# Ranking nanobody variants against a DUF1902 protein

The target is a DUF1902 domain-containing protein from Cyanophyceae.

Target sequence: MERVVKNVSMVNPHRYKVEAFWDQDAEVWIAQSEDVAGLVTESPTLEELTLKLKQMIPELLVANHLITPNTRQSITFELTTRREEYISVA

Starting nanobody, numbered sequentially along the chain: QVQLQESGGGLVQPGGSLRLSCAASGFTFRAYSMSWVRQAPGEGREWVSYIIPSGRFTYYADSVKGRFTIARDNVKNTLYLLMDSLKSDDTAVYYCARRSPGGYIVIDVSDYDVWGQGTQVTVSS

Here is the predicted structure of the unmutated complex.
Amino acid sequence: MERVVKNVSMVNPHRYKVEAFWDQDAEVWIAQSEDVAGLVTESPTLEELTLKLKQMIPELLVANHLITPNTRQSITFELTTRREEYISVA
Amino acid sequence: QVQLQESGGGLVQPGGSLRLSCAASGFTFRAYSMSWVRQAPGEGREWVSYIIPSGRFTYYADSVKGRFTIARDNVKNTLYLLMDSLKSDDTAVYYCARRSPGGYIVIDVSDYDVWGQGTQVTVSS
């Protein structure tokens, strides 16, 4: 299966937004991004998720033809997280 | 033993609808992200749609966006694909696939470790 490539042609934001939320059933963080096409992944901790995102984001940007390989440019991403917990008060 | 079993495929006219089901057994279904993947005759496998364990987020290939809906029932351990406005290009064997723990990219079929046998969907006038 080929990767889905979106040519969001002339716009390459300096800050890529990634959203993650805690899934209690799976005990993982689910991450996705509207800024980085094809970015959907999961990790049990935010630390592991962040490391994975540092690898995934440049790879997806190259696959989407938004950056070239071996470019010495800096990019940033913003990780916004959400976790709801239920607390029983007796 | 871990199993996925698809059903609901068939022959349908262009513009028609089908509902595919995938029965899961032998593992904790609600703990896994799942996808539908299809394979047209003579082609490689094409990722179609993805759903997270809770069902609260879904993601679709551009070719099916707005026409297909992925859903899951964690009580019945069943994954669904509701297909509307079917086109001849949708003709394929449709597979239910479980995402491998530690998988990297959702749209990469190599990230899926359990597959069903597939169900044939044929869209023909």

Every structure and binding effect described here is a computed prediction, not a measurement.

1. The first mutant is Phe57Tyr/Gly103Glu, which adds a hydroxyl in the binder's CDR2 loop and a negative charge in CDR3. The starting design has no reliable placement on the target, so what the old residues touch is unknown. Following these swaps, the complex is predicted to be less stable. The mutant cannot be placed reliably either, leaving no contacts to explain the drop or to assign it to one swap. The starting design remains the current lead.

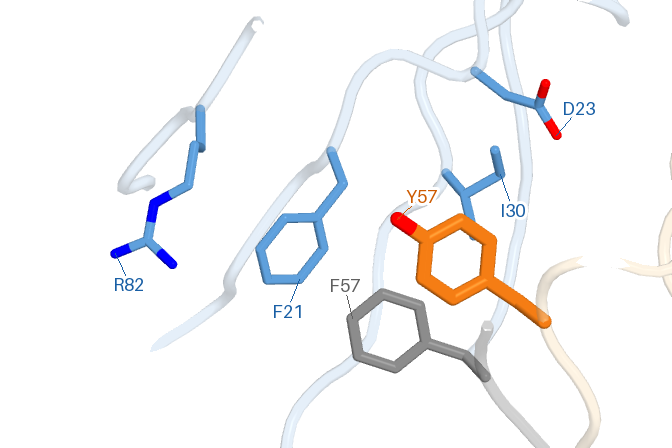
Phe57Tyr, with the old side chain in gray, the new one in orange, and target residues Phe21, Asp23, Ile30 and Arg82 in blue. These views use one predicted model apiece and draw its polar contacts as dashes; the description keeps to bonds found in a majority of the models.

2. Pro53Gly/Arg56Lys is built from the current lead and changes two CDR2 residues whose contacts are likewise unknown. Toward the target, it is predicted to be the stronger binder by far, and it becomes the current lead. The nanobody now adopts a defined position, although Gly53 only grazes target Asp23 and Lys56 makes no lasting contact. The benefit may therefore be indirect: trading rigid proline for flexible glycine could let neighboring residues settle against the target. Since the swaps arrive together, neither can take sole credit.

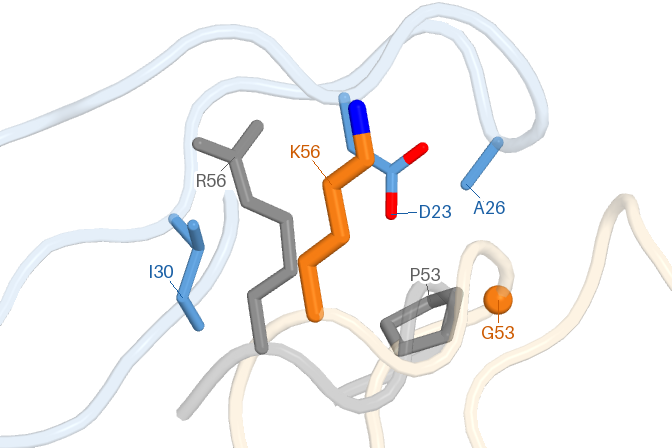
Pro53Gly/Arg56Lys, shown with target residues Asp23, Ala26 and Ile30.

3. Tyr59Asp replaces a CDR2 tyrosine that rests against target Val40. In this model, the swap appears to leave the binder much worse at binding the target, and it is set aside. The mutant has no dependable binding position. A short, charged aspartate is probably a poor neighbor for hydrophobic valine, and it reproduces neither the ring nor the far-reaching hydroxyl of tyrosine.

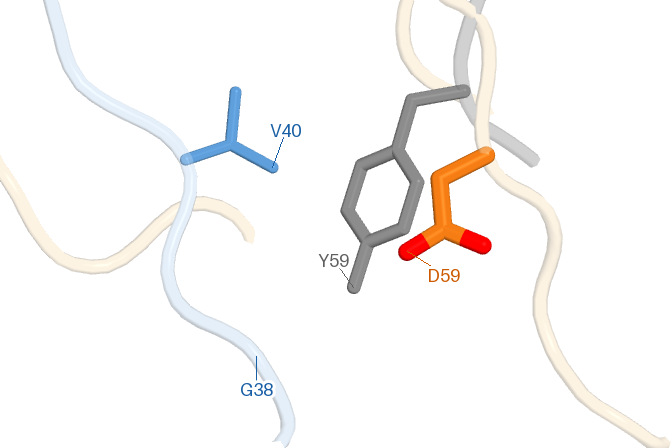
Tyr59Asp, shown with target residues Gly38 and Val40.

4. Ser54Arg/Tyr104Phe alters two loops. In CDR2, Ser54 forms backbone and side-chain hydrogen bonds with target Asp23 and touches Asp25. In CDR3, Tyr104 lies against the target's helical Lys52, Met56 and Glu59, with a hydrogen bond to Glu59 and a backbone hydrogen bond to Thr41. In the presence of both swaps, predicted binding appears diminished, so the current lead stands. Arg54 touches target Ala26 but gives up the Asp23 bonds, while Phe104 adds contact with target Gln55 but loses the Glu59 bond. Binder Ser33 also loses its hydrogen bond to target Glu42, and binder Ile52 its contact with target Asp23. The missing hydrogen bonds are a likely cause, though each swap's share is unclear.

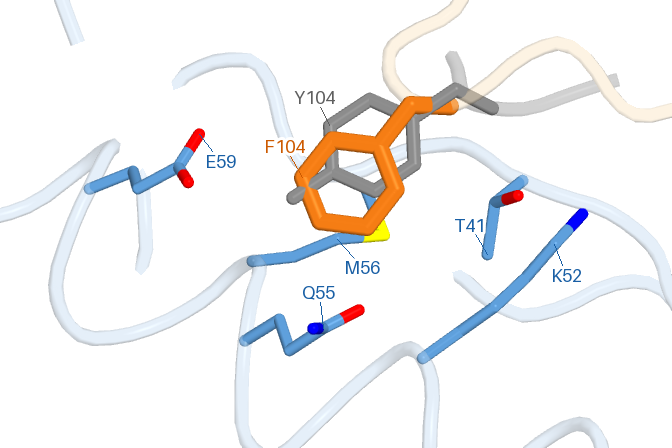
Tyr104Phe, shown with target residues Thr41, Lys52, Gln55, Met56 and Glu59.

5. Ser33Asp changes the CDR1 serine that hydrogen-bonds to Glu42 on a target strand. Carrying this swap, the binder is predicted to be severely impaired in binding relative to the current lead, and its placement becomes uncertain. Serine can donate a hydrogen bond to glutamate, whereas aspartate would set one negative charge against another. That repulsion plausibly explains the result, and Ser33 stays.

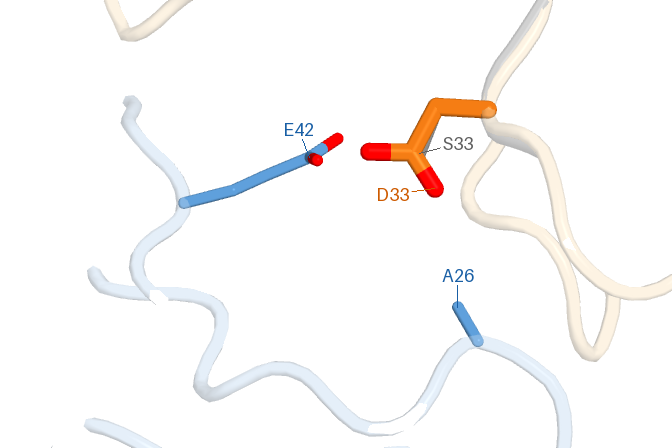
Ser33Asp overlaid on the earlier design's pose, with target residues Ala26 and Glu42.

6. Tyr104Trp enlarges the CDR3 aromatic residue that meets target Thr41, Lys52, Met56 and Glu59. Compared with the current lead, this mutant shows a gain in predicted affinity, and the swap is carried forward. Trp104 preserves the hydrogen bonds to target Thr41 and Glu59, adds a backbone hydrogen bond with Lys52, and spreads across Lys52, Gln55 and Met56. Its double ring probably covers the helix more fully, enough to outweigh a new close approach between two positive residues, binder Arg99 and target Lys52.

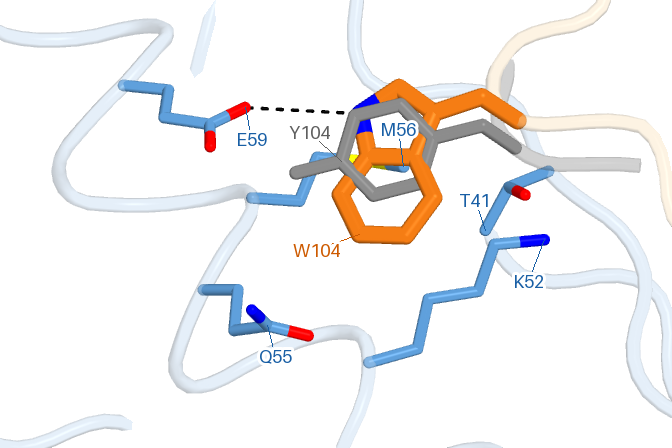
Tyr104Trp, shown with target residues Thr41, Lys52, Gln55, Met56 and Glu59.

7. Tyr50Asn shortens a CDR2 residue that supplies another hydrogen bond to target Glu42. Following the swap, the modelled complex is far less stable and has no well-defined arrangement. Asparagine can form hydrogen bonds too, but it probably cannot span the distance that tyrosine does, and it offers much less surface for packing. The current lead keeps Tyr50.

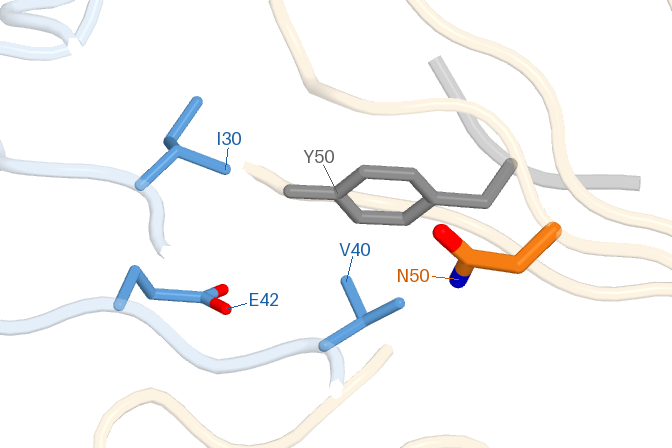
Tyr50Asn, shown with target residues Ile30, Val40 and Glu42.

8. The Ser54Ile mutant, made from the current lead, changes only the serine that bonds to target Asp23 and touches Asp25. It is predicted to be much the weaker binder and is dropped. No trustworthy docking position emerges. Isoleucine removes the hydroxyl and puts a branched, oily group beside two acidic side chains, which likely costs a hydrogen bond and crowds the site.

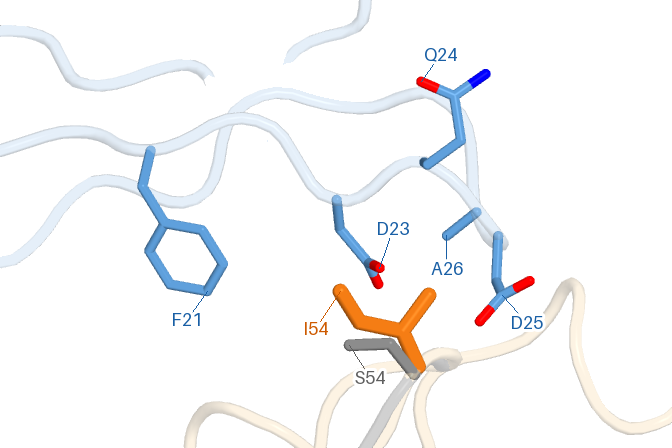
Ser54Ile overlaid on the earlier design's pose, with target residues Phe21, Asp23, Gln24, Asp25 and Ala26.

9. Ser54Trp puts an aromatic side chain at the same spot next to target Asp23 and Asp25. In the model, this appears to leave the nanobody far worse at binding, with no settled place on the target, so serine is retained. Tryptophan does have a hydrogen-bond donor, but it sits in a large, rigid ring system. The result suggests that this position needs its donor on a small side chain.

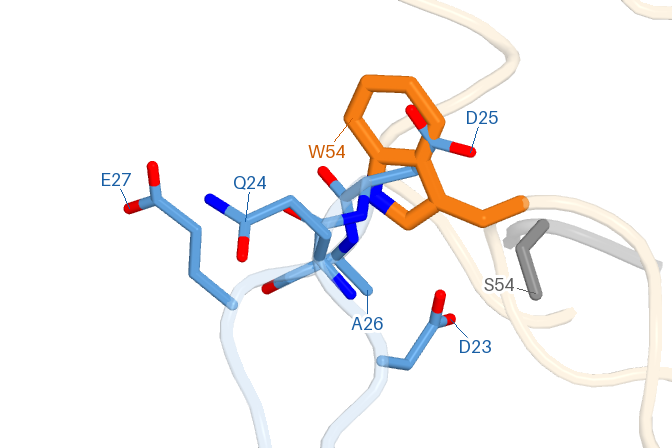
Ser54Trp overlaid on the earlier design's pose, with target residues Asp23 through Glu27.

10. Tyr59Phe removes just the hydroxyl from the binder residue lying against target Val40. With this swap present, computed binding appears sharply diminished, and the current lead is unchanged. The binding position becomes unreliable even though the ring survives. The Val40 contact does not explain this, since phenylalanine should be able to make it too. The hydroxyl seems to matter in a way that the current lead's contacts do not reveal.

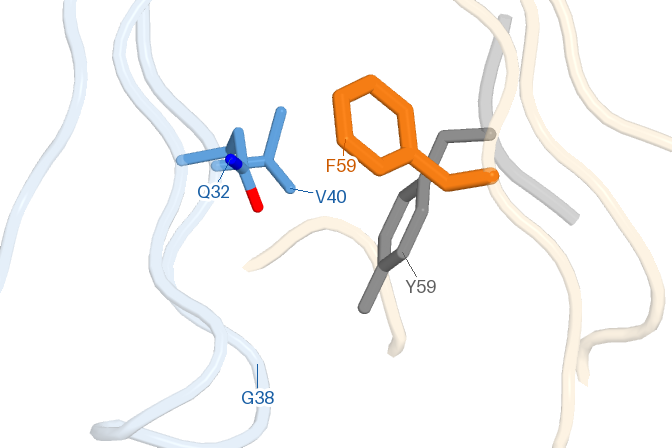
Tyr59Phe, shown with target residues Gln32, Gly38 and Val40.

11. Tyr50Arg exchanges the tyrosine bonded to target Glu42 for a long, positively charged residue. Carrying it, the binder is predicted to be greatly impaired next to the current lead, and the swap is discarded. Arginine could in principle pair with glutamate, yet no clear bound arrangement appears. Taken with the asparagine mutant, this suggests that position 50 depends on tyrosine's shape, a flat ring holding a donor at a fixed distance.

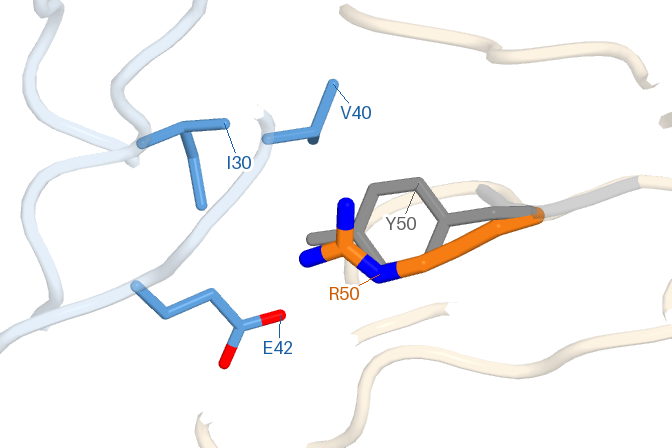
Tyr50Arg overlaid on the earlier design's pose, with target residues Ile30, Val40 and Glu42.

12. Ser54Arg/Phe57Met makes two changes in CDR2. Ser54 engages target Asp23 and Asp25, while Phe57 covers target Phe21, Ile30, Gln32 and Val40. In comparison to the current lead, the mutant shows a large loss of predicted affinity and is not kept. Its position is too uncertain to read new contacts from. Flexible methionine may cover the strands less well than a ring, but every mutant that replaces Ser54 has fared worse, so the loss cannot be pinned on Met57.

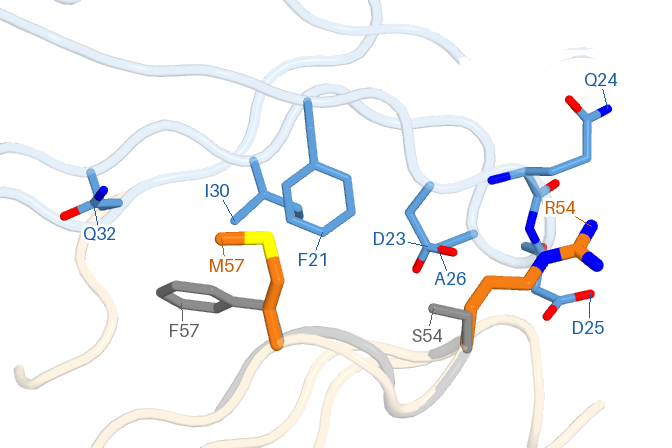
Ser54Arg/Phe57Met overlaid on the earlier design's pose, with target residues including Phe21, Asp23, Asp25, Ile30 and Gln32.

13. Trp104Ser puts a small polar residue in place of the ring that spans target Lys52, Gln55 and Met56 and bonds to Glu59. After this swap, the complex is expected to be much less stable, and Trp104 stays. The nanobody still docks, but Ser104 retains only the backbone hydrogen bond with target Thr41, and binder Ile105 loses touch with target Leu60. Elsewhere, binder Tyr50 gains contact with target Val40, binder Tyr59 bonds to the backbone of target Gly38, and binder Arg99 no longer sits close to target Lys52. Apparently none of this makes up for uncovering the helix.

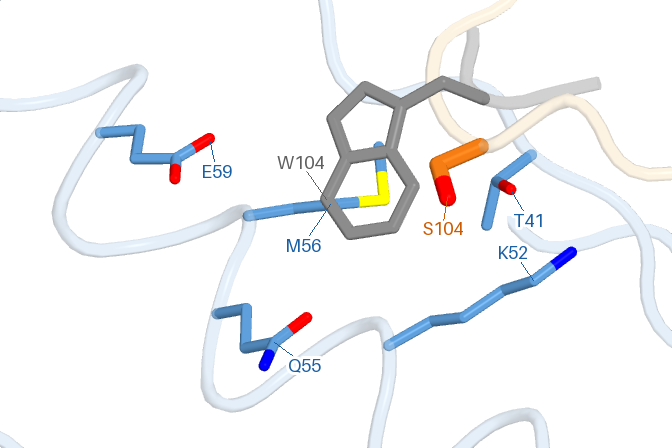
Trp104Ser, shown with target residues Thr41, Lys52, Gln55, Met56 and Glu59.

14. Arg30Ala/Trp104Glu, built from the current lead, trims a CDR1 arginine that only brushes target Asp25 and Ala26 and replaces the helix-covering tryptophan with an acid. It is the far weaker binder in the prediction and goes no further. Ala30 has no persistent partner. Glu104 keeps the backbone bond with target Thr41 but loses the helix packing and sits near the like charge of target Glu59. Again binder Ile105 parts from target Leu60 while binder Tyr50 meets target Val40. The resemblance to Trp104Ser points to the missing ring, perhaps compounded by repulsion, although Ala30 may contribute.

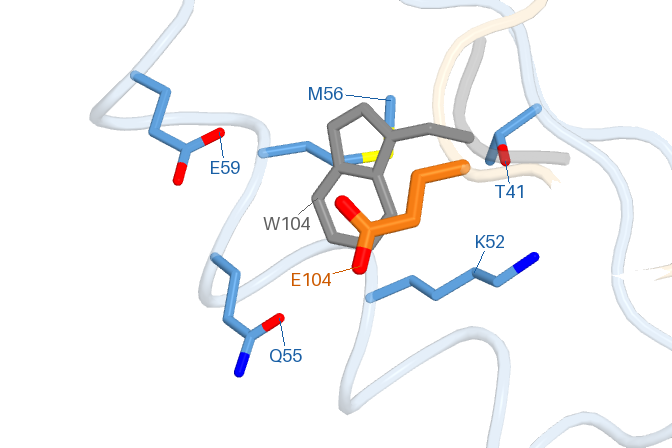
Trp104Glu, shown with target residues Thr41, Lys52, Gln55, Met56 and Glu59.

15. Ile105Leu moves the branch point of a CDR3 side chain nestled against target Met56 and Leu60. In this model, the swap appears to leave the binder better at binding, and the mutant becomes the current lead. Leu105 touches the same two residues, so the visible changes lie elsewhere. Binder Arg30 gains packing and a salt bridge with target Asp25, binder Val106 gains contact with target Thr41, and binder Arg99 is no longer close to target Lys52. In exchange, binder Phe57 leaves target Phe21, and binder Trp104 loses its backbone bond with target Lys52. Leucine's shape may let the whole nanobody seat itself more favorably.

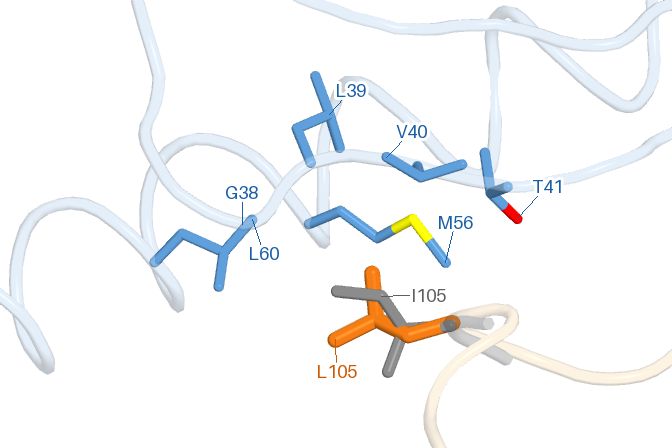
Ile105Leu, shown with target residues Gly38 through Thr41, Met56 and Leu60.

16. Ser33Arg/Val106His enlarges two binder residues that face a target strand. Ser33 bonds to target Glu42, while Val106 in CDR3 touches target Val40 and Thr41 and pairs backbone to backbone with Val40. In the presence of these swaps, modelled binding appears greatly diminished, and the current lead holds. The mutant finds no convincing position on the target. Either larger side chain could push the partners apart and disrupt the backbone pairing, but their effects cannot be separated.

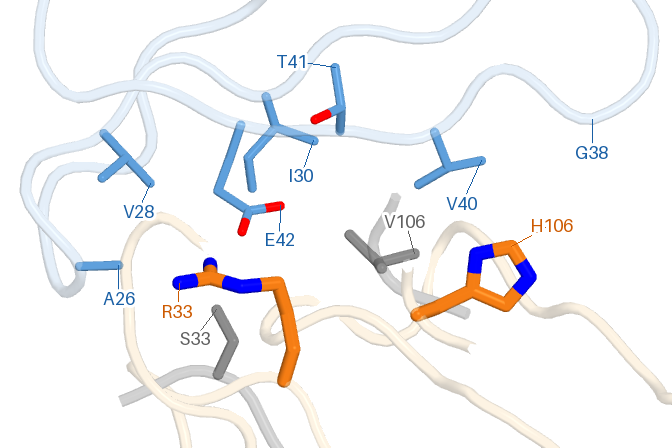
Ser33Arg/Val106His, shown with target residues including Val28, Ile30, Val40, Thr41 and Glu42.

17. Arg30Tyr/Leu105Tyr replaces the arginine paired with target Asp25 and the leucine lying against target Met56 and Leu60. Carrying both tyrosines, the binder is impaired in predicted binding relative to the current lead, so neither is adopted. Tyr30 still touches target Asp25 but cannot form the salt bridge. Tyr105 keeps both hydrophobic contacts and adds a hydrogen bond to target Glu59, and binder Phe57 regains target Phe21. The lost charge pair may outweigh these additions, or tyrosine may fit less comfortably at position 105.

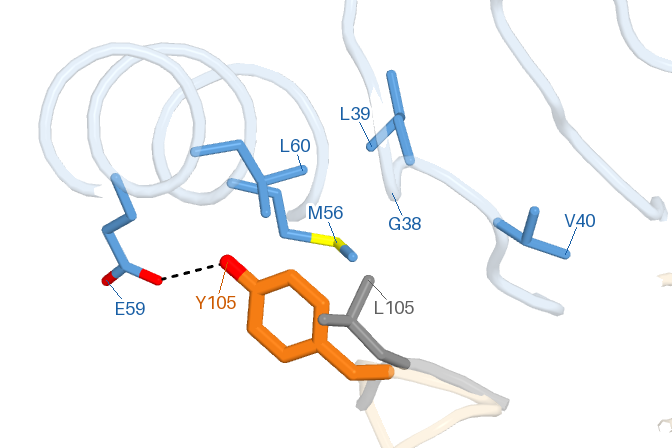
Leu105Tyr, shown with target residues including Val40, Met56, Glu59 and Leu60.

The best design overall carries Pro53Gly/Arg56Lys/Tyr104Trp/Ile105Leu. It is predicted to bind far better than the starting nanobody, and its interface is modelled with confidence.

Final sequence: QVQLQESGGGLVQPGGSLRLSCAASGFTFRAYSMSWVRQAPGEGREWVSYIIGSGKFTYYADSVKGRFTIARDNVKNTLYLLMDSLKSDDTAVYYCARRSPGGWLVIDVSDYDVWGQGTQVTVSS

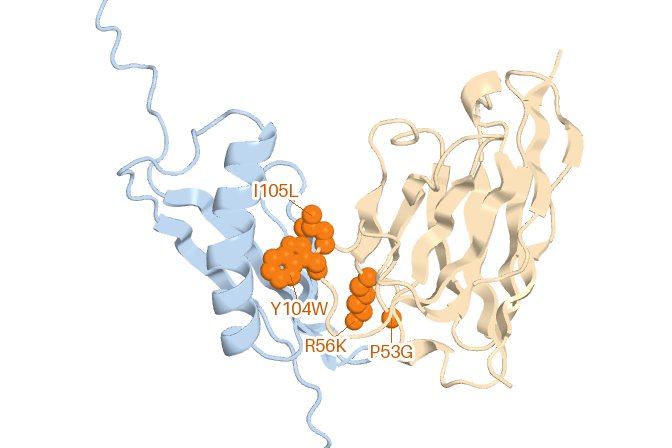
The whole final complex, with the target in pale blue, the binder in pale orange, and side chains that differ from the start as orange spheres.

So what does this target want from a binder? On its helix, the predictions favor broad hydrophobic cover from CDR3: tryptophan at binder position 104 across target Lys52, Gln55 and Met56, and leucine at 105 against target Met56 and Leu60. Along its strands, the favored design makes backbone hydrogen bonds from binder Trp104 and Val106 to target Thr41 and Val40, respectively. Binder Tyr50, Ile52, Phe57 and Tyr59 cover the patch around target Ile30 and Val40.

At the target's acidic residues, the predictions favor partners of the right size as well as the right chemistry. Target Glu42 takes hydrogen bonds from binder Ser33 and Tyr50 and a salt bridge from binder Arg99. Target Asp23 pairs with the small binder Ser54, and target Asp25 with binder Arg30. The binder's Gly53 and Lys56 are favored as a pair, perhaps for their effect on the shape of CDR2.

The predictions argue against bulk at binder position 54, aspartate at 33 or 59, and giving up the ring at 104. They also favor leaving the tyrosines at 50 and 59 intact, since neither a complementary charge at 50 nor a nearly identical ring at 59 stands in for them.